Mutating an antibody against a Nocardia SUKH-4 immunity protein

The starting design is an antibody Fv that sits on the loops and strands of its target, a SUKH-4 family immunity protein from Nocardia.

Target: MNRVPGWVGKFDPDEIREVWDGKIEPVDGGLVGPGVSADTRRFLTEVGLPTVEVYGISFVRDERLSRRLRHDDREYLVVAEEYDPKFVFAIDVRSDSVFKVYRPSSKYTQFCNSDIAAFTFFFGLLNRDVLGSDGEIIGDAIPTVRTALRERDPAALDTDTQWDALLDDLDTQYRY

Starting design: VH: EVKLHQSGAELVNPGASVKISCKAPGYVFTSYELEWVKQRPGHGLEWIGEIVIGPGDKNYNEKFKDKATFTADTSSNTAYMQLSSLTSDDSAVYYCAKFHVKYWGQGTTVTVSS VL: DIELTQSPSSMYASLGERVTITCKASQDVKKRINWFQQKPGKSPKTLIYHMHRLMDGVPSRFSGSGSGQDYSLIISSLEFEDMGIYYCLQFDDTGSTFGGGTKLELK

Numbering is sequential along each chain. Antibody residues are marked VH or VL, and unmarked residues are the target's. VL surrounds Tyr83, VH Glu33 and Glu50 form salt bridges with Lys86, and the second VH binding loop lies against Phe87, Tyr102, Lys107 and Tyr108. Every structure and binding effect here is a model's estimate, not a measurement.

If we mutate VH phenylalanine 29 to arginine, do we lose affinity? The phenylalanine has no steady contact with the target.

Prediction: No, we gain a great deal, and this mutant becomes the running best. The pose shifts, and the arginine forms salt bridges with Asp160, Asp164 and Asp168. Its backbone bonds to Asp169, while VH Thr30 settles against Ala165 and Leu166. A long, positive side chain apparently suits this acidic helix and its neighboring loop.

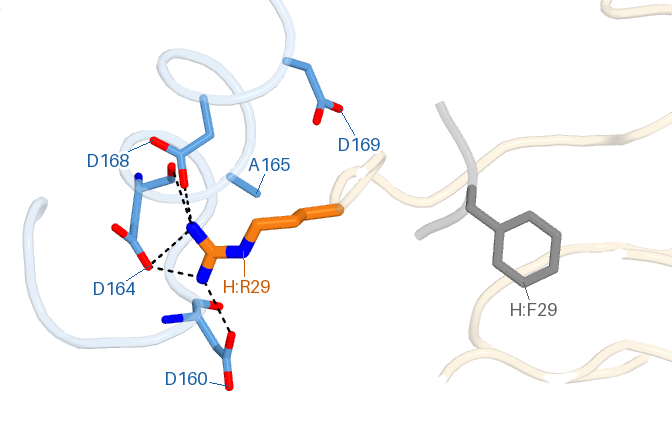
VH phenylalanine 29 to arginine near Asp160, Asp164 and Asp168, with the old binder laid onto the new pose (old side chain gray, new orange, target blue). Here and below, any dashes link polar atoms that lie close in one sampled model; the text goes by what most predictions agree on, which may be fewer bonds.

What are VH arginine 29 to threonine, VH tyrosine 103 to threonine and VL arginine 53 to methionine likely to do to binding? The VH arginine holds the aspartates, the tyrosine grazes Gln173, and the VL arginine pairs with Glu53.

Prediction: Likely diminish it sharply. Neither threonine makes steady contact, the methionine only brushes Glu53, and VH Thr30 leaves the helix. The lost salt bridges probably matter, though the mutations are not separated.

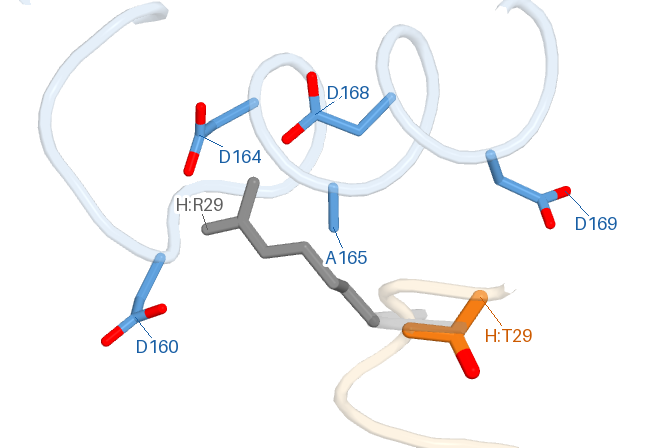
VH arginine 29 to threonine, with Asp160, Asp164 and Asp168.

Tighter or looser binding after VH glutamate 50 to threonine and VL aspartate 93 to isoleucine? These acids pair with Lys86 and Arg103 respectively, but both lie near the like-charged Asp84.

Prediction: Looser. The threonine has no steady partner, and the isoleucine scarcely reaches Lys86 and Pro104. The salt bridges seem worth more than any relief from repulsion.

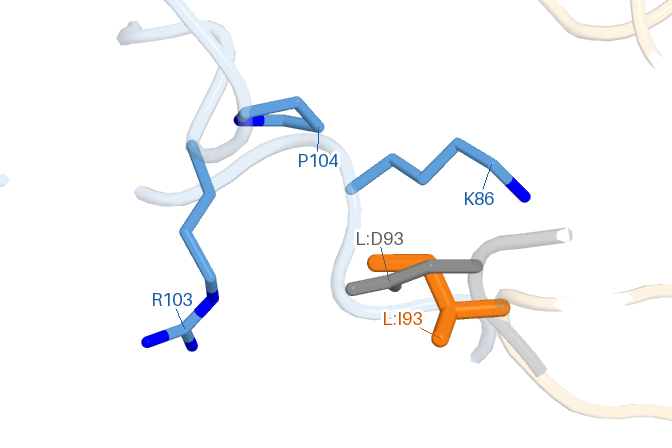
VL aspartate 93 to isoleucine, with Lys86, Arg103 and Pro104.

Do VH glutamate 33 to glutamine and VH phenylalanine 99 to glutamate damage binding? The original glutamate rests against Asp84 and Lys86, and the phenylalanine skims Tyr83.

Prediction: They do; binding suffers badly. The glutamine hydrogen-bonds to Asp84, but the new glutamate sits near Asp169, and VH Arg29 loses some of its hold on the helix. Adding negative charge beside an acidic surface is a plausible cause.

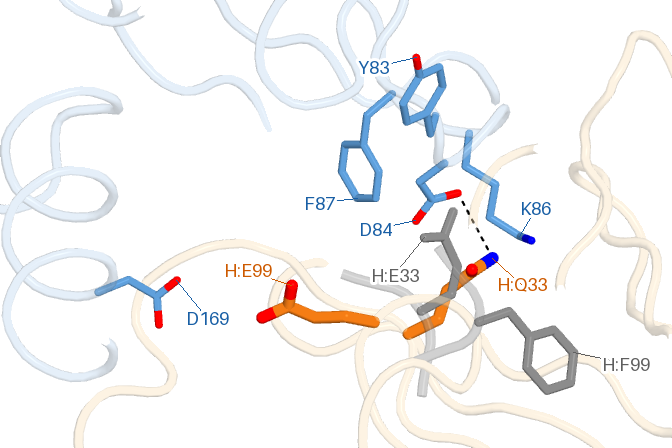
VH glutamate 33 to glutamine and phenylalanine 99 to glutamate, with Tyr83, Asp84 and Asp169.

How would VH valine 28 to threonine and VL phenylalanine 91 to leucine change the interaction? The valine only grazes Asp169, and the phenylalanine lies against Asp84.

Prediction: They would strengthen it, giving a new running best. The threonine hydrogen-bonds to Asp169, the leucine packs against Tyr83, and VH Gly26 and Tyr27 reach Gln173. A hydroxyl suits an aspartate and a leucine suits an aromatic ring, so either could be responsible.

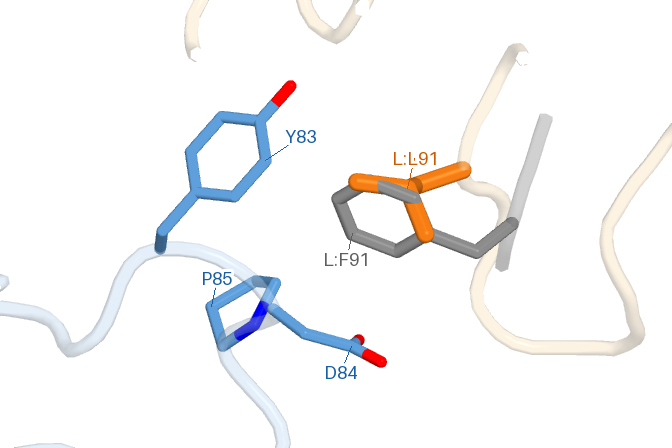
VL phenylalanine 91 to leucine, with Tyr83, Asp84 and Pro85.

Do we lose affinity with VH threonine 30 to serine and VL arginine 32 to histidine? The threonine touches Ala165 and Leu166 and bonds to Asp169. The arginine pairs with Asp84 and leans on Pro85.

Prediction: Yes, affinity falls. Serine, a methyl group smaller, keeps the hydrogen bonds but loses the packing. Histidine gives up the salt bridge and hardly meets Pro85. Either loss could explain the drop.

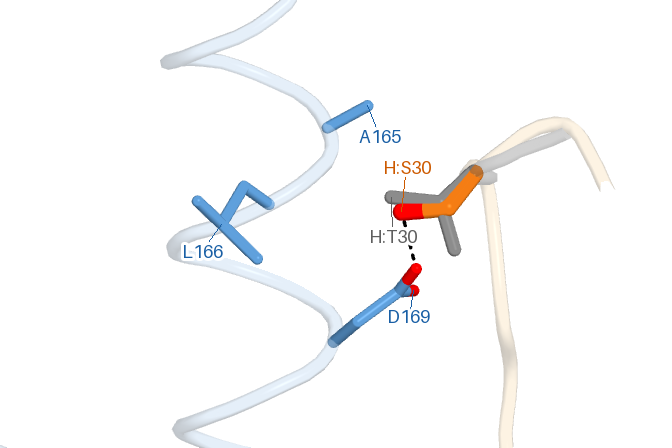
VH threonine 30 to serine, with Ala165, Leu166 and Asp169.

What is VH tyrosine 32 to proline likely to do alongside those same mutations, VH threonine 30 to serine and VL arginine 32 to histidine? The tyrosine makes only glancing contact with Phe87.

Prediction: Likely enhance binding, and all three mutations enter the running best. The pose shifts and the proline packs against Tyr108. The serine now fits against Ala165 and Leu166, with backbone bonds to Lys100 and Asp169, and the histidine meets Tyr83 and Pro85. Only the proline distinguishes this mutant from the previous one, so it makes the difference here, perhaps by constraining the loop.

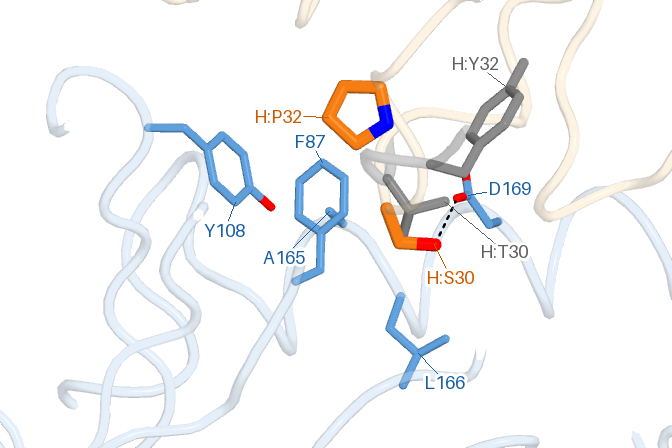
VH threonine 30 to serine and tyrosine 32 to proline, with Tyr108, Ala165, Leu166 and Asp169.

Tighter or looser after VH arginine 29 to phenylalanine, VH serine 30 to aspartate and VH valine 52 to glycine? The arginine and serine grip the acidic helix, while the valine touches Tyr102 and Tyr108.

Prediction: Far looser. The model cannot place this mutant reliably, so there are no new contacts to read. Removing a positive charge, adding a negative one near Asp169 and stripping away hydrophobic packing could all contribute.

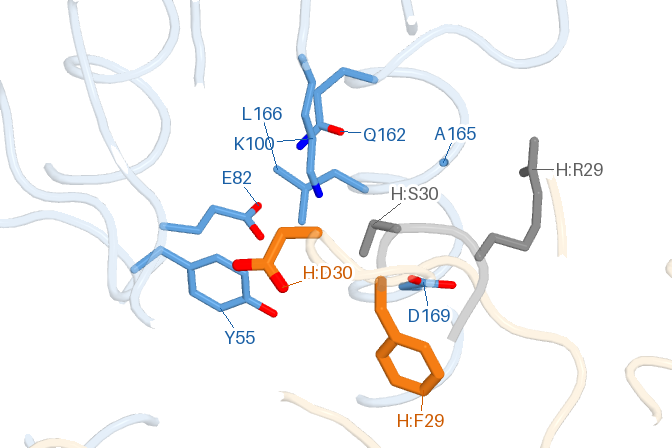
VH arginine 29 to phenylalanine and serine 30 to aspartate, laid onto the earlier pose near Lys100, Leu166 and Asp169.

Is binding damaged by VH glutamate 33 to leucine, VL isoleucine 33 to leucine and VL serine 96 to glutamate? The VH glutamate now rests on Phe87, the isoleucine's backbone bonds to Tyr83, and the serine brushes Lys86.

Prediction: It isn't; binding is about stable, and the running best stays. The VH leucine keeps the Phe87 contact, while the VL leucine loses the Tyr83 bond. The new glutamate pairs with Lys86 but lies near Asp84. Gains and losses may cancel.

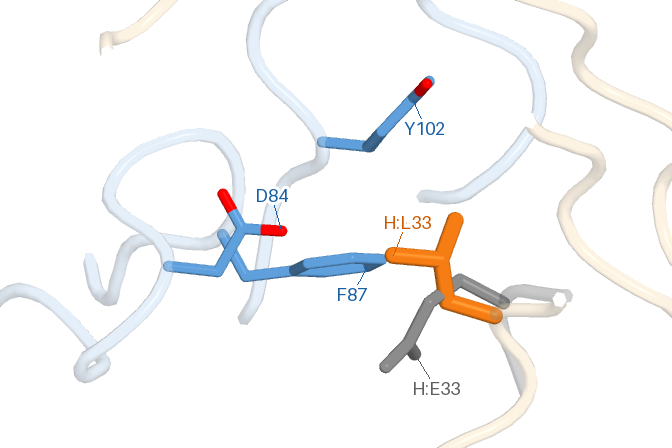
VH glutamate 33 to leucine, with Asp84, Phe87 and Tyr102.

How would VH glycine 54 to lysine and VL threonine 94 to aspartate change the interaction? The glycine has no steady contact, and the threonine just reaches Lys86.

Prediction: They likely wouldn't change it, and neither is kept. The lysine forms a salt bridge with Asp160, while the aspartate only skims Lys86 and Pro104. Since VH Arg29 already pairs with Asp160, another partner may add little.

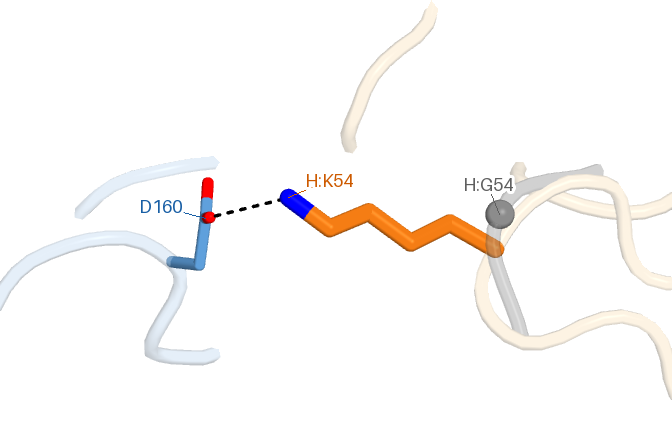
VH glycine 54 to lysine, with Asp160.

If we mutate VH proline 55 to glycine, do we lose affinity? The proline sits against Lys107 and Tyr108.

Prediction: Yes, affinity falls. Glycine keeps only a faint contact with Tyr108. The proline ring probably supplies both packing surface and loop stiffness.

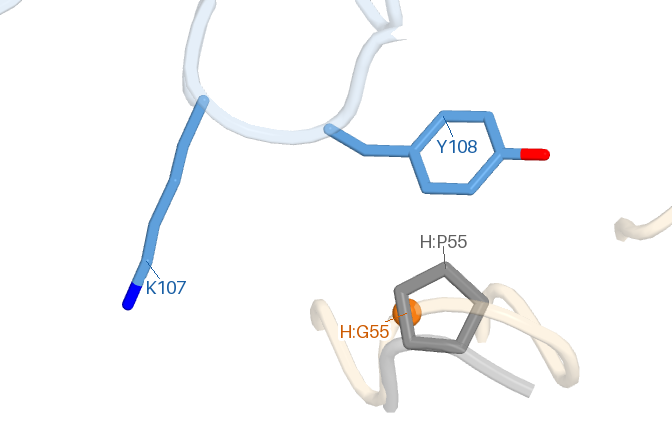
VH proline 55 to glycine, with Lys107 and Tyr108.

What are VH glycine 56 to alanine and VL glycine 95 to proline likely to do to binding? The glycines lightly touch Lys107 and Lys86 respectively.

Prediction: Likely diminish it greatly. Neither replacement makes steady contact, and VH Asp57 loses its packing against Tyr102 and its bonds to the backbone of Lys107 and Tyr108. One or both loops may need a backbone shape that glycine adopts most easily.

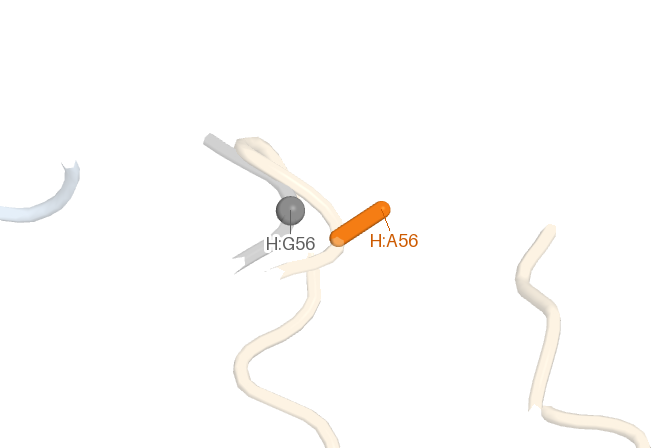
VH glycine 56 to alanine, with no target residue close enough to draw.

Tighter or looser after VL asparagine 34 to tryptophan, VL histidine 50 to leucine and VL aspartate 93 to tyrosine? The asparagine and histidine pack against and hydrogen-bond to Tyr83, and the aspartate touches Arg103.

Prediction: Looser. The replacements pack against the same partners, but those hydrogen bonds disappear. Hydrophobic contact alone seems a poor substitute around Tyr83.

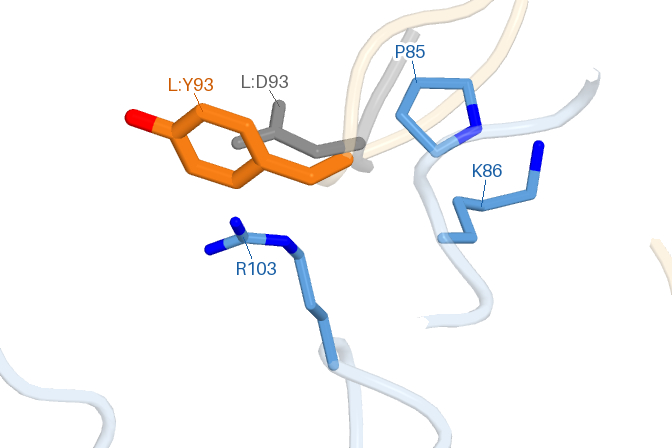
VL aspartate 93 to tyrosine, with Pro85, Lys86 and Arg103.

Do VH asparagine 59 to lysine, VL tyrosine 49 to phenylalanine and VL leucine 91 to isoleucine damage binding? The asparagine rests on Pro104, the tyrosine grazes Tyr83, and the leucine meets Tyr83 and Asp84.

Prediction: They do, severely. Both VL replacements pack against Tyr83, but the lysine makes only faint contacts, and VH Glu50 loses its bond to Tyr102 and its packing there and on Lys86. A positive charge near Lys86 may disturb this patch, though it is not tested alone.

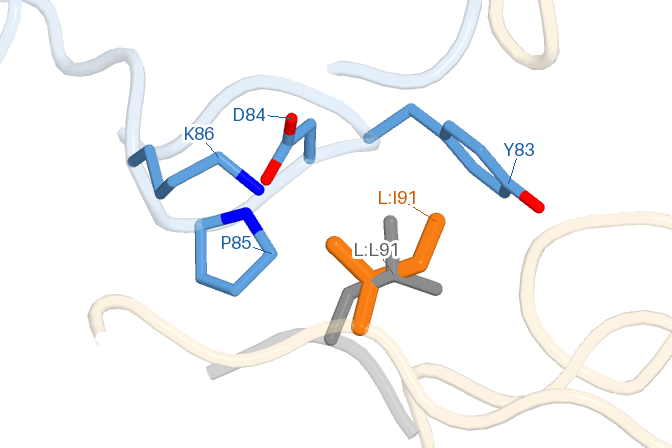
VL leucine 91 to isoleucine, with Tyr83, Asp84 and Pro85.

How would VH glutamate 33 to leucine, on its own, change the interaction? The glutamate lies against Phe87.

Prediction: It would weaken it. The leucine touches both Phe87 and Tyr102, so the contacts don't explain the loss. The VL mutations that accompanied it earlier may have offset its cost.

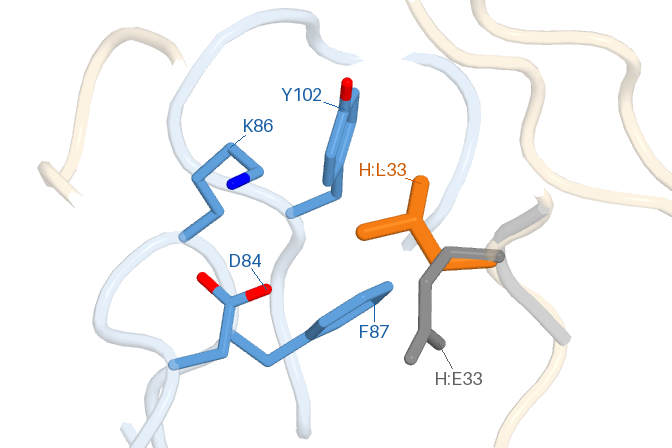
VH glutamate 33 to leucine, with Lys86, Phe87 and Tyr102.

The overall best is the mutant that introduces VH Pro32. It also carries VH Thr28, Arg29 and Ser30, with VL His32 and Leu91. Its interface is modelled confidently, and it is predicted to bind far better than the start.

Final design: VH: EVKLHQSGAELVNPGASVKISCKAPGYTRSSPELEWVKQRPGHGLEWIGEIVIGPGDKNYNEKFKDKATFTADTSSNTAYMQLSSLTSDDSAVYYCAKFHVKYWGQGTTVTVSS VL: DIELTQSPSSMYASLGERVTITCKASQDVKKHINWFQQKPGKSPKTLIYHMHRLMDGVPSRFSGSGSGQDYSLIISSLEFEDMGIYYCLQLDDTGSTFGGGTKLELK

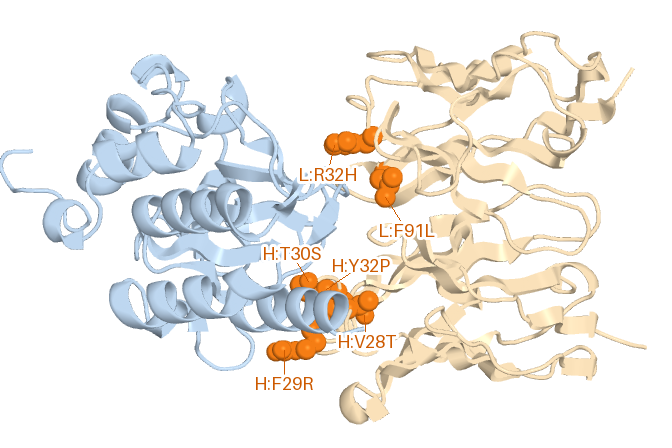
The final complex, with the target pale blue, the binder pale orange and the side chains that differ from the start as orange spheres.

The predictions favor a binder that reaches the acidic helix while holding the loops. Arginine at VH 29 is the clearest gain, pairing with Asp160, Asp164 and Asp168. Beside it, a small hydroxyl side chain at VH 30 bonds to Asp169, with serine favored only alongside VH Pro32. Prolines at VH 32 and 55 suit Tyr108, and the acids VH Glu50 and Asp57 engage the stretch around Lys86, Tyr102 and Lys107. Tyr83 appears to want both packing, from VL His32 and Leu91, and hydrogen bonds, from VL Asn34 and His50.

The same predictions argue against replacing VH Arg29 or Pro55, or putting leucine alone at VH 33. More tentatively, because these mutations come in groups, they discourage new acids near Asp169, lysine at VH 59, replacing the glycines at VH 56 and VL 95, and trading polar contacts for hydrophobic bulk.